Side-chain replacements in a nanobody designed against a DUF2293 protein

Our target is a DUF2293 domain-containing protein from Hyphomicrobiales: MARFSARAIEKHIRKKHPGCPDHAIAFFVKEMVDRDWSDATLGKAVGITMQTTLRHTTTDYDQLLLVGVERKEALRRVQPKIDAYLGSWKTQPRQPLDEEPLKATENT

Our binder is a nanobody, which starts from this sequence: QLQLVESGGGLVQAGGSLRLSCTASGSSKYMGWFRQGPGKEREFVAVINPSSGSRYYVDSVKGRFTISRDNAKNTLYLQMNSLKSEDTAVYYCAAIPGFFLPEVYWGKGTRVTVSS

Backbone model:
Amino acid sequence: MARFSARAIEKHIRKKHPGCPDHAIAFFVKEMVDRDWSDATLGKAVGITMQTTLRHTTTDYDQLLLVGVERKEALRRVQPKIDAYLGSWKTQPRQPLDEEPLKATENT
Amino acid sequence: QLQLVESGGGLVQAGGSLRLSCTASGSSKYMGWFRQGPGKEREFVAVINPSSGSRYYVDSVKGRFTISRDNAKNTLYLQMNSLKSEDTAVYYCAAIPGFFLPEVYWGKGTRVTVSS
């Protein structure tokens, strides 16, 4: 049985994904610490967790399946958006507090 | 556009309590609190998803701090109990447009000083 410590997971994410915000890191750590990761390296486990989370929370993947799109095609359609999120974490972003006003954000 | 106004900071003795408030002029999918202590990097404290009520905390405040939201007033709270000197910081309300986006927007902050 392979379990990873919260510190190890956090350190790995900060190294590989320096732009990942701290609250998202806390989320990923919580998702991973109670799971059995037998036969996975830490990097593979983080990668699987990030891919799965982004797919279901930030893309239309579940809706595509619901309307009958075949699973491999649904995965193919949503992967560019997942890659865009992962790419946005390659570097730590500049903090936006120095300019006013904050743009209104639409939530759905 | 979106404005974040924090209040409730002040001087308090160790072991005491404070409640921070943040009023937002618009909406964001997630809201949270961050803090920056003297000579330290800004750090995550707590975040709430207003739709689901899900909450996350940094370990050092878990059990002592409670994040909450009054949806009718569009107001975010941080109840801080059993305060310690290491909780001394400027506390920032944060608007988080997407949980996994790298950008976090914060207000001007409210200072909390915990005396021993």

We number residues sequentially along each chain, without an antibody scheme. None of these binders has been made or assayed, so every structure and outcome is computed.

The site is mostly helical. In the starting model, binder Phe100 sits among the target's Ala24, Phe27, Phe28, Thr53, Leu54, Tyr85 and Trp89, a largely hydrophobic cluster. Nearby, target His23 meets binder Phe44, Ile96 and Phe99, while target Phe27 and Lys30 lie against binder Tyr56. Each variant is made from, and compared with, the best design so far, which we call the working design.

We begin with serine 27 to glutamine and glycine 98 to asparagine. The modelled interaction gets stronger. Binder position 27 has no lasting contact with the target before or after. Gly98 has none either, but Asn98 rests against target Tyr85 and hydrogen-bonds to it, a natural pairing for an amide and a phenol. The binder also shifts: its Arg55 gains a backbone hydrogen bond to target Lys30, Phe100 reaches target Thr58, and Pro102 trades target Ser88 for Pro21. Asn98 is the likelier contributor, though we cannot separate the two. Both replacements enter the working design.

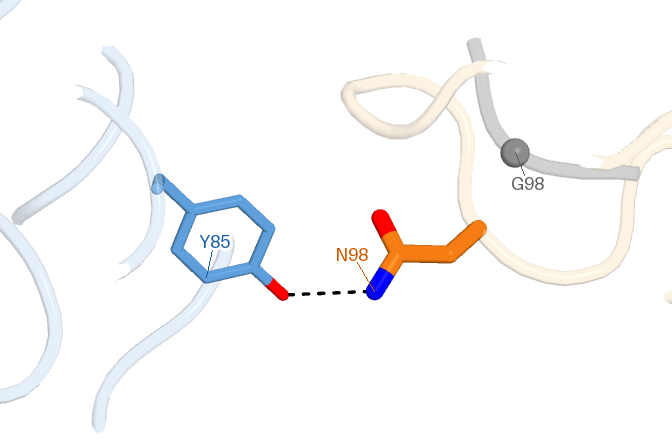
Glycine 98 to asparagine beside target Tyr85, with the old residue in gray, the new in orange and the target in blue. In every panel, a dashed line is a polar contact in that particular model; the discussion ignores those that don't recur across predictions.

Next come arginine 55 to threonine and phenylalanine 99 to leucine. This variant is predicted to bind more tightly. Thr55 keeps the backbone hydrogen bond to target Lys30. Leu99 keeps its backbone bond to target His23 and its packing against His23 and Phe27, giving up Ala24, while binder Leu101 gains a backbone bond to His23. Perhaps the smaller leucine lets the loop settle around that histidine, but the gain belongs to the pair, and we carry both forward.

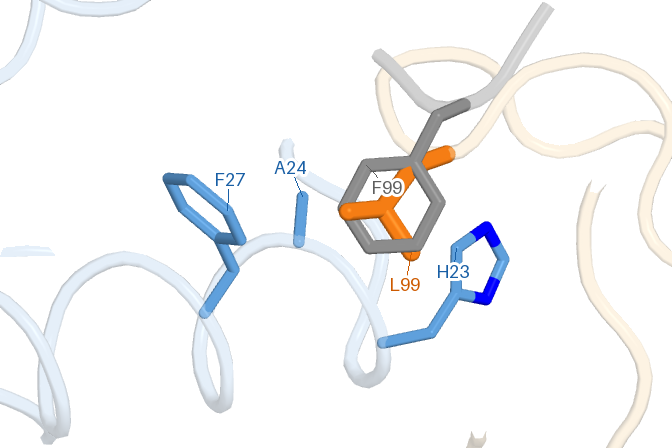
Phenylalanine 99 to leucine, with target His23, Ala24 and Phe27.

Now we take asparagine 98 to tyrosine. The predicted effect is negative. The hydrogen bond to target Tyr85 disappears, and the new ring only grazes target His23. Tyrosine can form hydrogen bonds too, but its hydroxyl probably lies too far out to replace the short amide. We keep Asn98.

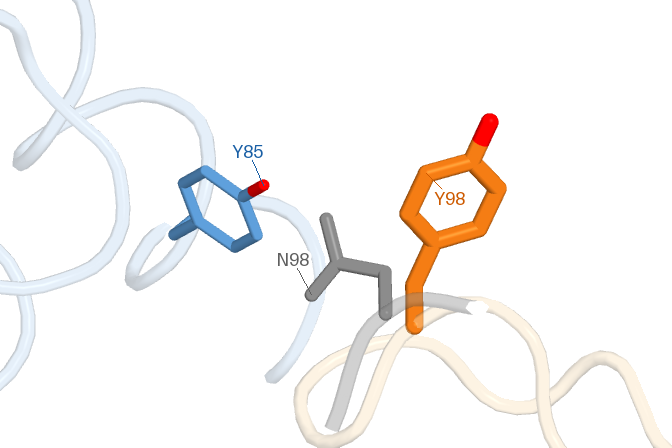
Asparagine 98 to tyrosine, with target Tyr85.

Changing leucine 99 to asparagine is strongly disfavored by the calculation. The binder moves, and the residue loses its backbone bond to target His23 and its packing against His23 and Phe27, merely brushing target Thr57. The two side chains are similar in size, which suggests that polarity is the problem on this aromatic surface. Leu99 stays.

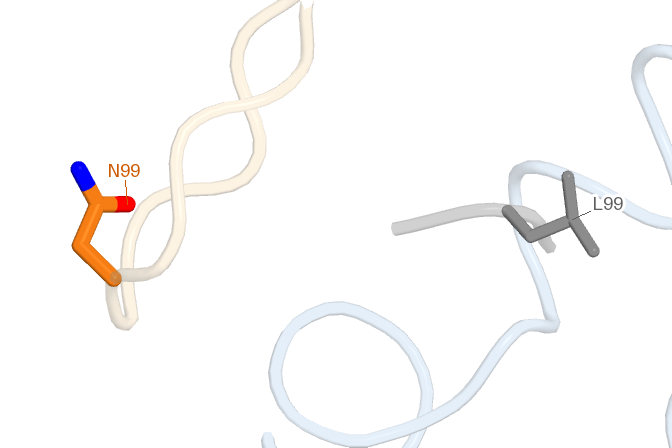
Leucine 99 to asparagine, with the old binder laid onto the new pose and no target residue near enough to draw.

With asparagine 98 to isoleucine, the modelled interaction gets much weaker. Isoleucine has no polar group to offer target Tyr85 in place of the amide, which may be part of the reason. However, the binder can no longer be placed reliably, so we have no new contacts to read. We set this variant aside.

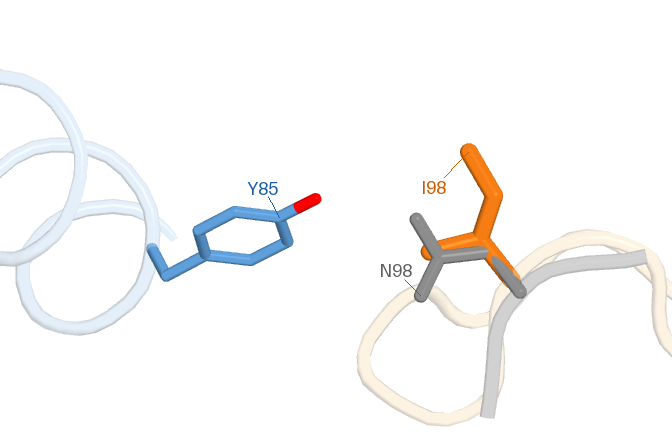
Asparagine 98 to isoleucine, with target Tyr85.

We then pair asparagine 98 to serine with proline 102 to leucine. The combination is computed to be highly unfavorable. In a shifted pose, Ser98 only skims target His23 and Tyr85, without the hydrogen bond. Leu102 packs against target Pro21, where the proline had only faint contact with Pro21 and His23. Serine may be too short, or the loop may miss the stiffness of proline. Neither replacement is kept.

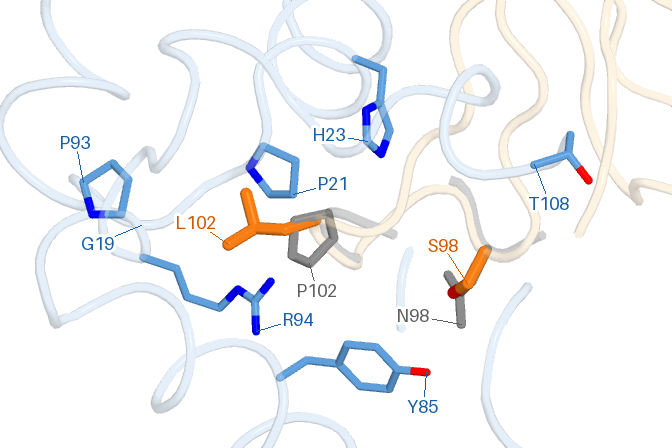
Proline 102 to leucine and asparagine 98 to serine, with target residues including Pro21, His23 and Tyr85.

Consider leucine 101 to phenylalanine. This variant is predicted to bind far more weakly. Both residues make a backbone bond to target His23 and lie against target Tyr85, so the contacts do not explain the loss. The pose does move, possibly to make room for the rigid ring. The working design retains leucine.

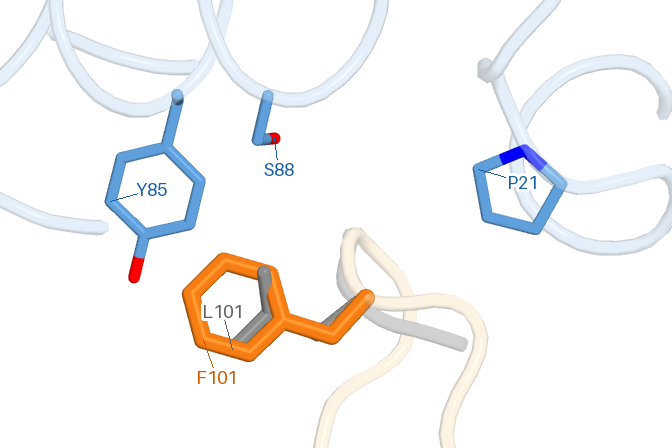
Leucine 101 to phenylalanine, with target Pro21, Tyr85 and Ser88.

For threonine 55 to isoleucine with tyrosine 56 to arginine, the predicted effect is strongly negative. Beforehand, Thr55 has its backbone bond to target Lys30, and Tyr56 covers target Ala26, Phe27 and Lys30. Afterward, the model finds no trustworthy arrangement. Swapping a flat ring for a positive charge beside a lysine is a plausible cause, although Ile55 could share the blame. We take neither.

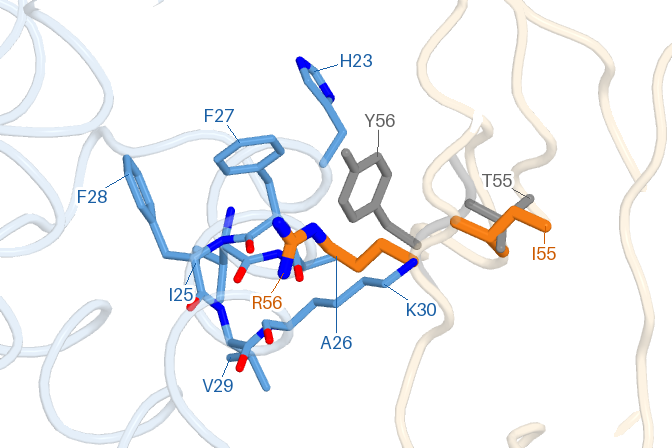
Tyrosine 56 to arginine and threonine 55 to isoleucine, laid onto the earlier pose, with target residues including Ala26, Phe27 and Lys30.

Tyrosine 56 to phenylalanine, combined with asparagine 98 to isoleucine, is disfavored by the calculation. The binder shifts, yet Phe56 still covers target Ala26, Phe27 and Lys30. Ile98 leans on target Tyr85 without a hydrogen bond, suggesting that packing alone is a poor substitute. The contacts do not tell us why this pair costs less than Ile98 by itself. The working design is unchanged.

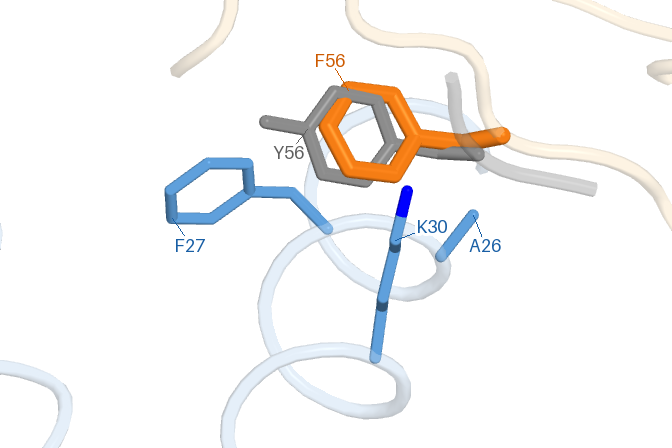
Tyrosine 56 to phenylalanine, with target Ala26, Phe27 and Lys30.

We turn to tyrosine 30 to phenylalanine with proline 102 to serine. Predicted binding stays about the same. Binder position 30 makes no persistent contact in either form. The pose moves, and position 102 exchanges glancing contacts with target Pro21 and His23 for equally light ones with Gly19 and Pro21. Proline therefore seems dispensable here, but with no gain we adopt neither replacement.

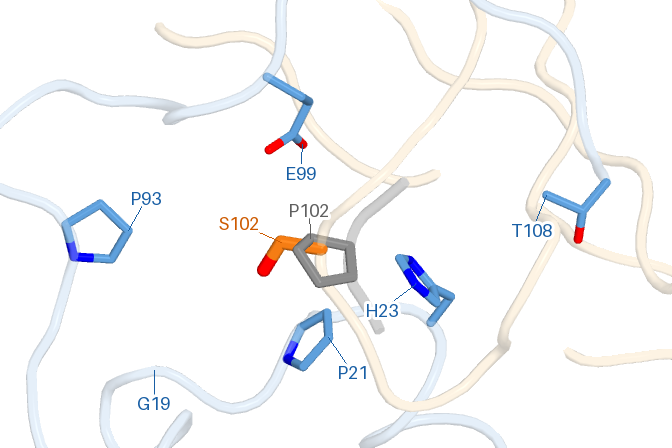
Proline 102 to serine, with target residues including Gly19, Pro21 and His23.

When tyrosine 56 to phenylalanine accompanies isoleucine 96 to methionine, the modelled interaction gets weaker. In the altered pose, Phe56 holds target Phe27 and Lys30 but loses Ala26. Met96 lies against target His23, as isoleucine does. Either the missing hydroxyl or the more flexible methionine could be responsible, and we leave both behind.

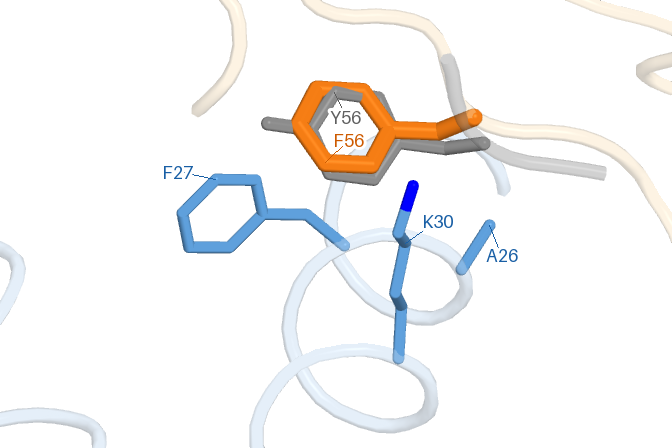
Tyrosine 56 to phenylalanine, beside target Ala26, Phe27 and Lys30.

Another variant joins phenylalanine 100 to alanine with tyrosine 105 to phenylalanine. It is computed to be very unfavorable. Phe100 contacts target Phe27, Phe28, Thr53, Leu54, Thr58, Tyr85 and Trp89, whereas alanine keeps only Tyr85 and the backbone bond to Trp89. Position 105 has no stable contact either way, so the emptied hydrophobic pocket is the probable cause, though it is not tested alone.

The binder also repositions. Its Lys29 hydrogen-bonds to the backbone of target Thr57, Tyr56 bonds to target Glu31, and Leu99 reaches target Ala24. Meanwhile, binder Phe44 leaves target Asp22, and Thr55 loses its bond to target Lys30. New hydrogen bonds, then, need not signal a better design. We keep neither replacement.

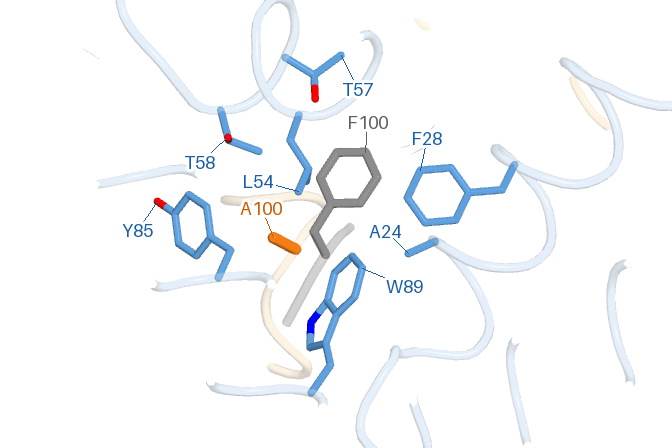
Phenylalanine 100 to alanine, with target residues including Phe28, Leu54, Tyr85 and Trp89.

Changing proline 50 to valine is favored by the calculation. Neither residue makes sustained contact with the target, so the contacts offer no explanation. Valine restores a backbone NH and removes the constraint of the proline ring, which might help the nanobody's own structure. Val50 joins the working design.

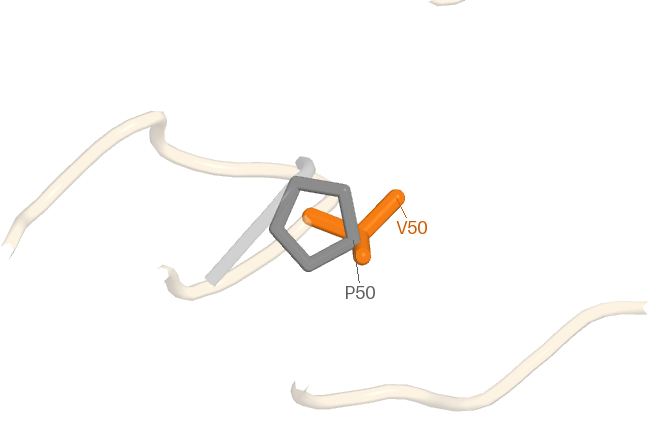
Proline 50 to valine, with no target residue close enough to draw.

With leucine 99 to valine, the nanobody is predicted to bind more weakly. The pose shifts, and valine preserves the backbone bond and packing with target His23 but loses target Phe27. It is hydrophobic like leucine, but apparently too short to span both rings. We stay with Leu99.

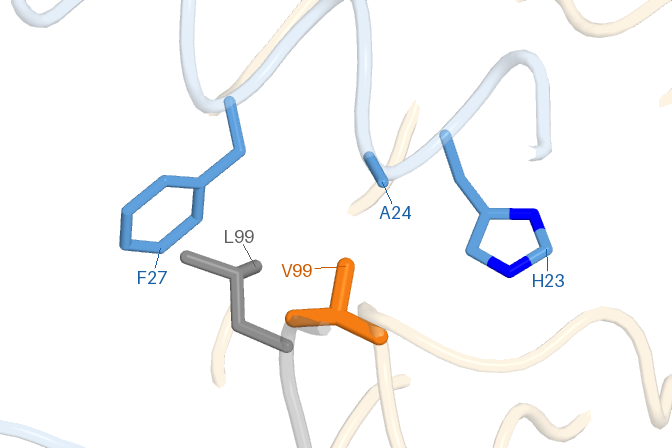
Leucine 99 to valine, with target His23, Ala24 and Phe27.

Now we combine tyrosine 56 to phenylalanine with isoleucine 96 to tyrosine. The predicted effect is large and negative. In the working design, Tyr56 meets target Ala26, Phe27 and Lys30, and Ile96 meets target His23, but the variant has no dependable pose to compare. The other Phe56 variants suffer less, hinting that a bulky ring at 96 crowds the histidine. Neither replacement goes forward.

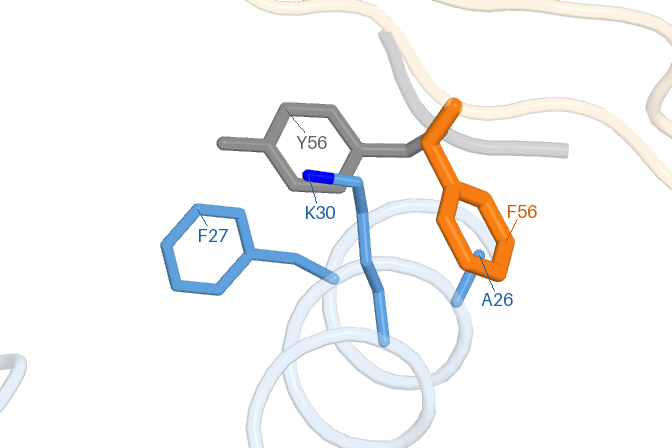
Tyrosine 56 to phenylalanine, shown with target Ala26, Phe27 and Lys30.

Taking tyrosine 105 to arginine leaves the modelled interaction essentially unchanged. The pose moves, but neither side chain engages the target consistently, which may be why such different chemistry is tolerated. We retain Tyr105.

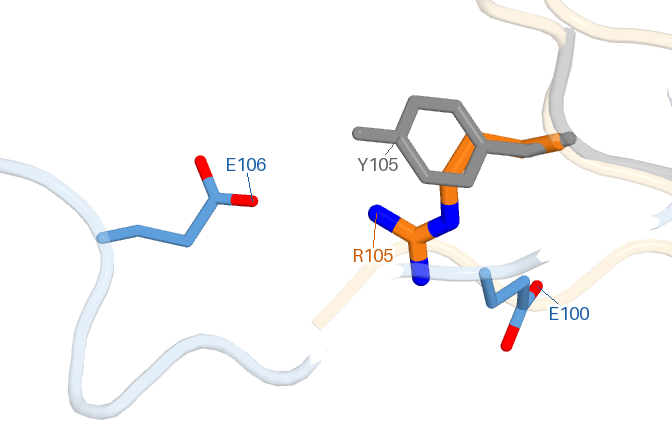
Tyrosine 105 to arginine, with the old binder laid onto the new pose and target Glu100 and Glu106 drawn.

The best design overall carries Gln27, Val50, Thr55, Asn98 and Leu99. It is predicted to bind much more tightly than the start, and its interface is modelled with confidence. Here is its sequence: QLQLVESGGGLVQAGGSLRLSCTASGQSKYMGWFRQGPGKEREFVAVINVSSGSTYYVDSVKGRFTISRDNAKNTLYLQMNSLKSEDTAVYYCAAIPNLFLPEVYWGKGTRVTVSS

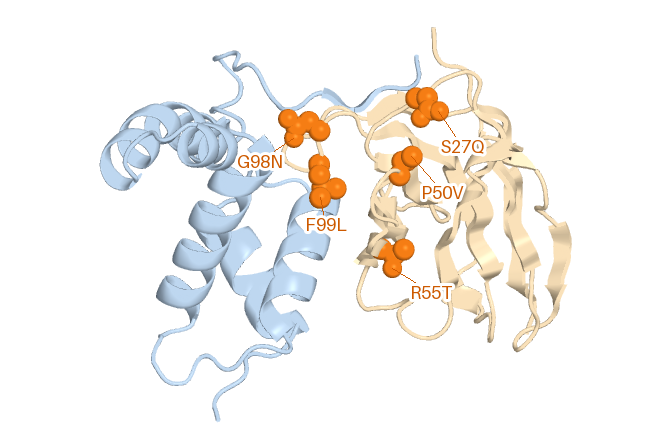
The whole final complex, with the target in pale blue, the binder in pale orange and side chains that differ from the start as orange spheres.

So what does this target want from a binder? The predictions favor an interface centered on binder positions 98 to 101. Phe100 supplies a large aromatic ring for the hydrophobic pocket. Asn98 offers a short amide to target Tyr85, a hydrogen bond that tyrosine, isoleucine and serine do not reproduce. Leucines at 99 and 101 provide medium-sized hydrophobic side chains for target Phe27 and Tyr85, while both make backbone bonds to target His23.

Around that loop, the favored design places binder Phe44 and Ile96 against target His23, Tyr56 across target Ala26, Phe27 and Lys30, and a backbone bond from position 55 to Lys30. Valine is preferred to proline at binder position 50, despite having no steady contact.

The calculations argue against asparagine or the shorter valine at 99, and against phenylalanine at 101. Less directly, because the evidence comes from paired replacements, they discourage shrinking Phe100 or replacing Tyr56 or Ile96. Above all, they favor a loop that fills the pocket with an aromatic ring while keeping its hydrogen bonds to target His23 and Tyr85.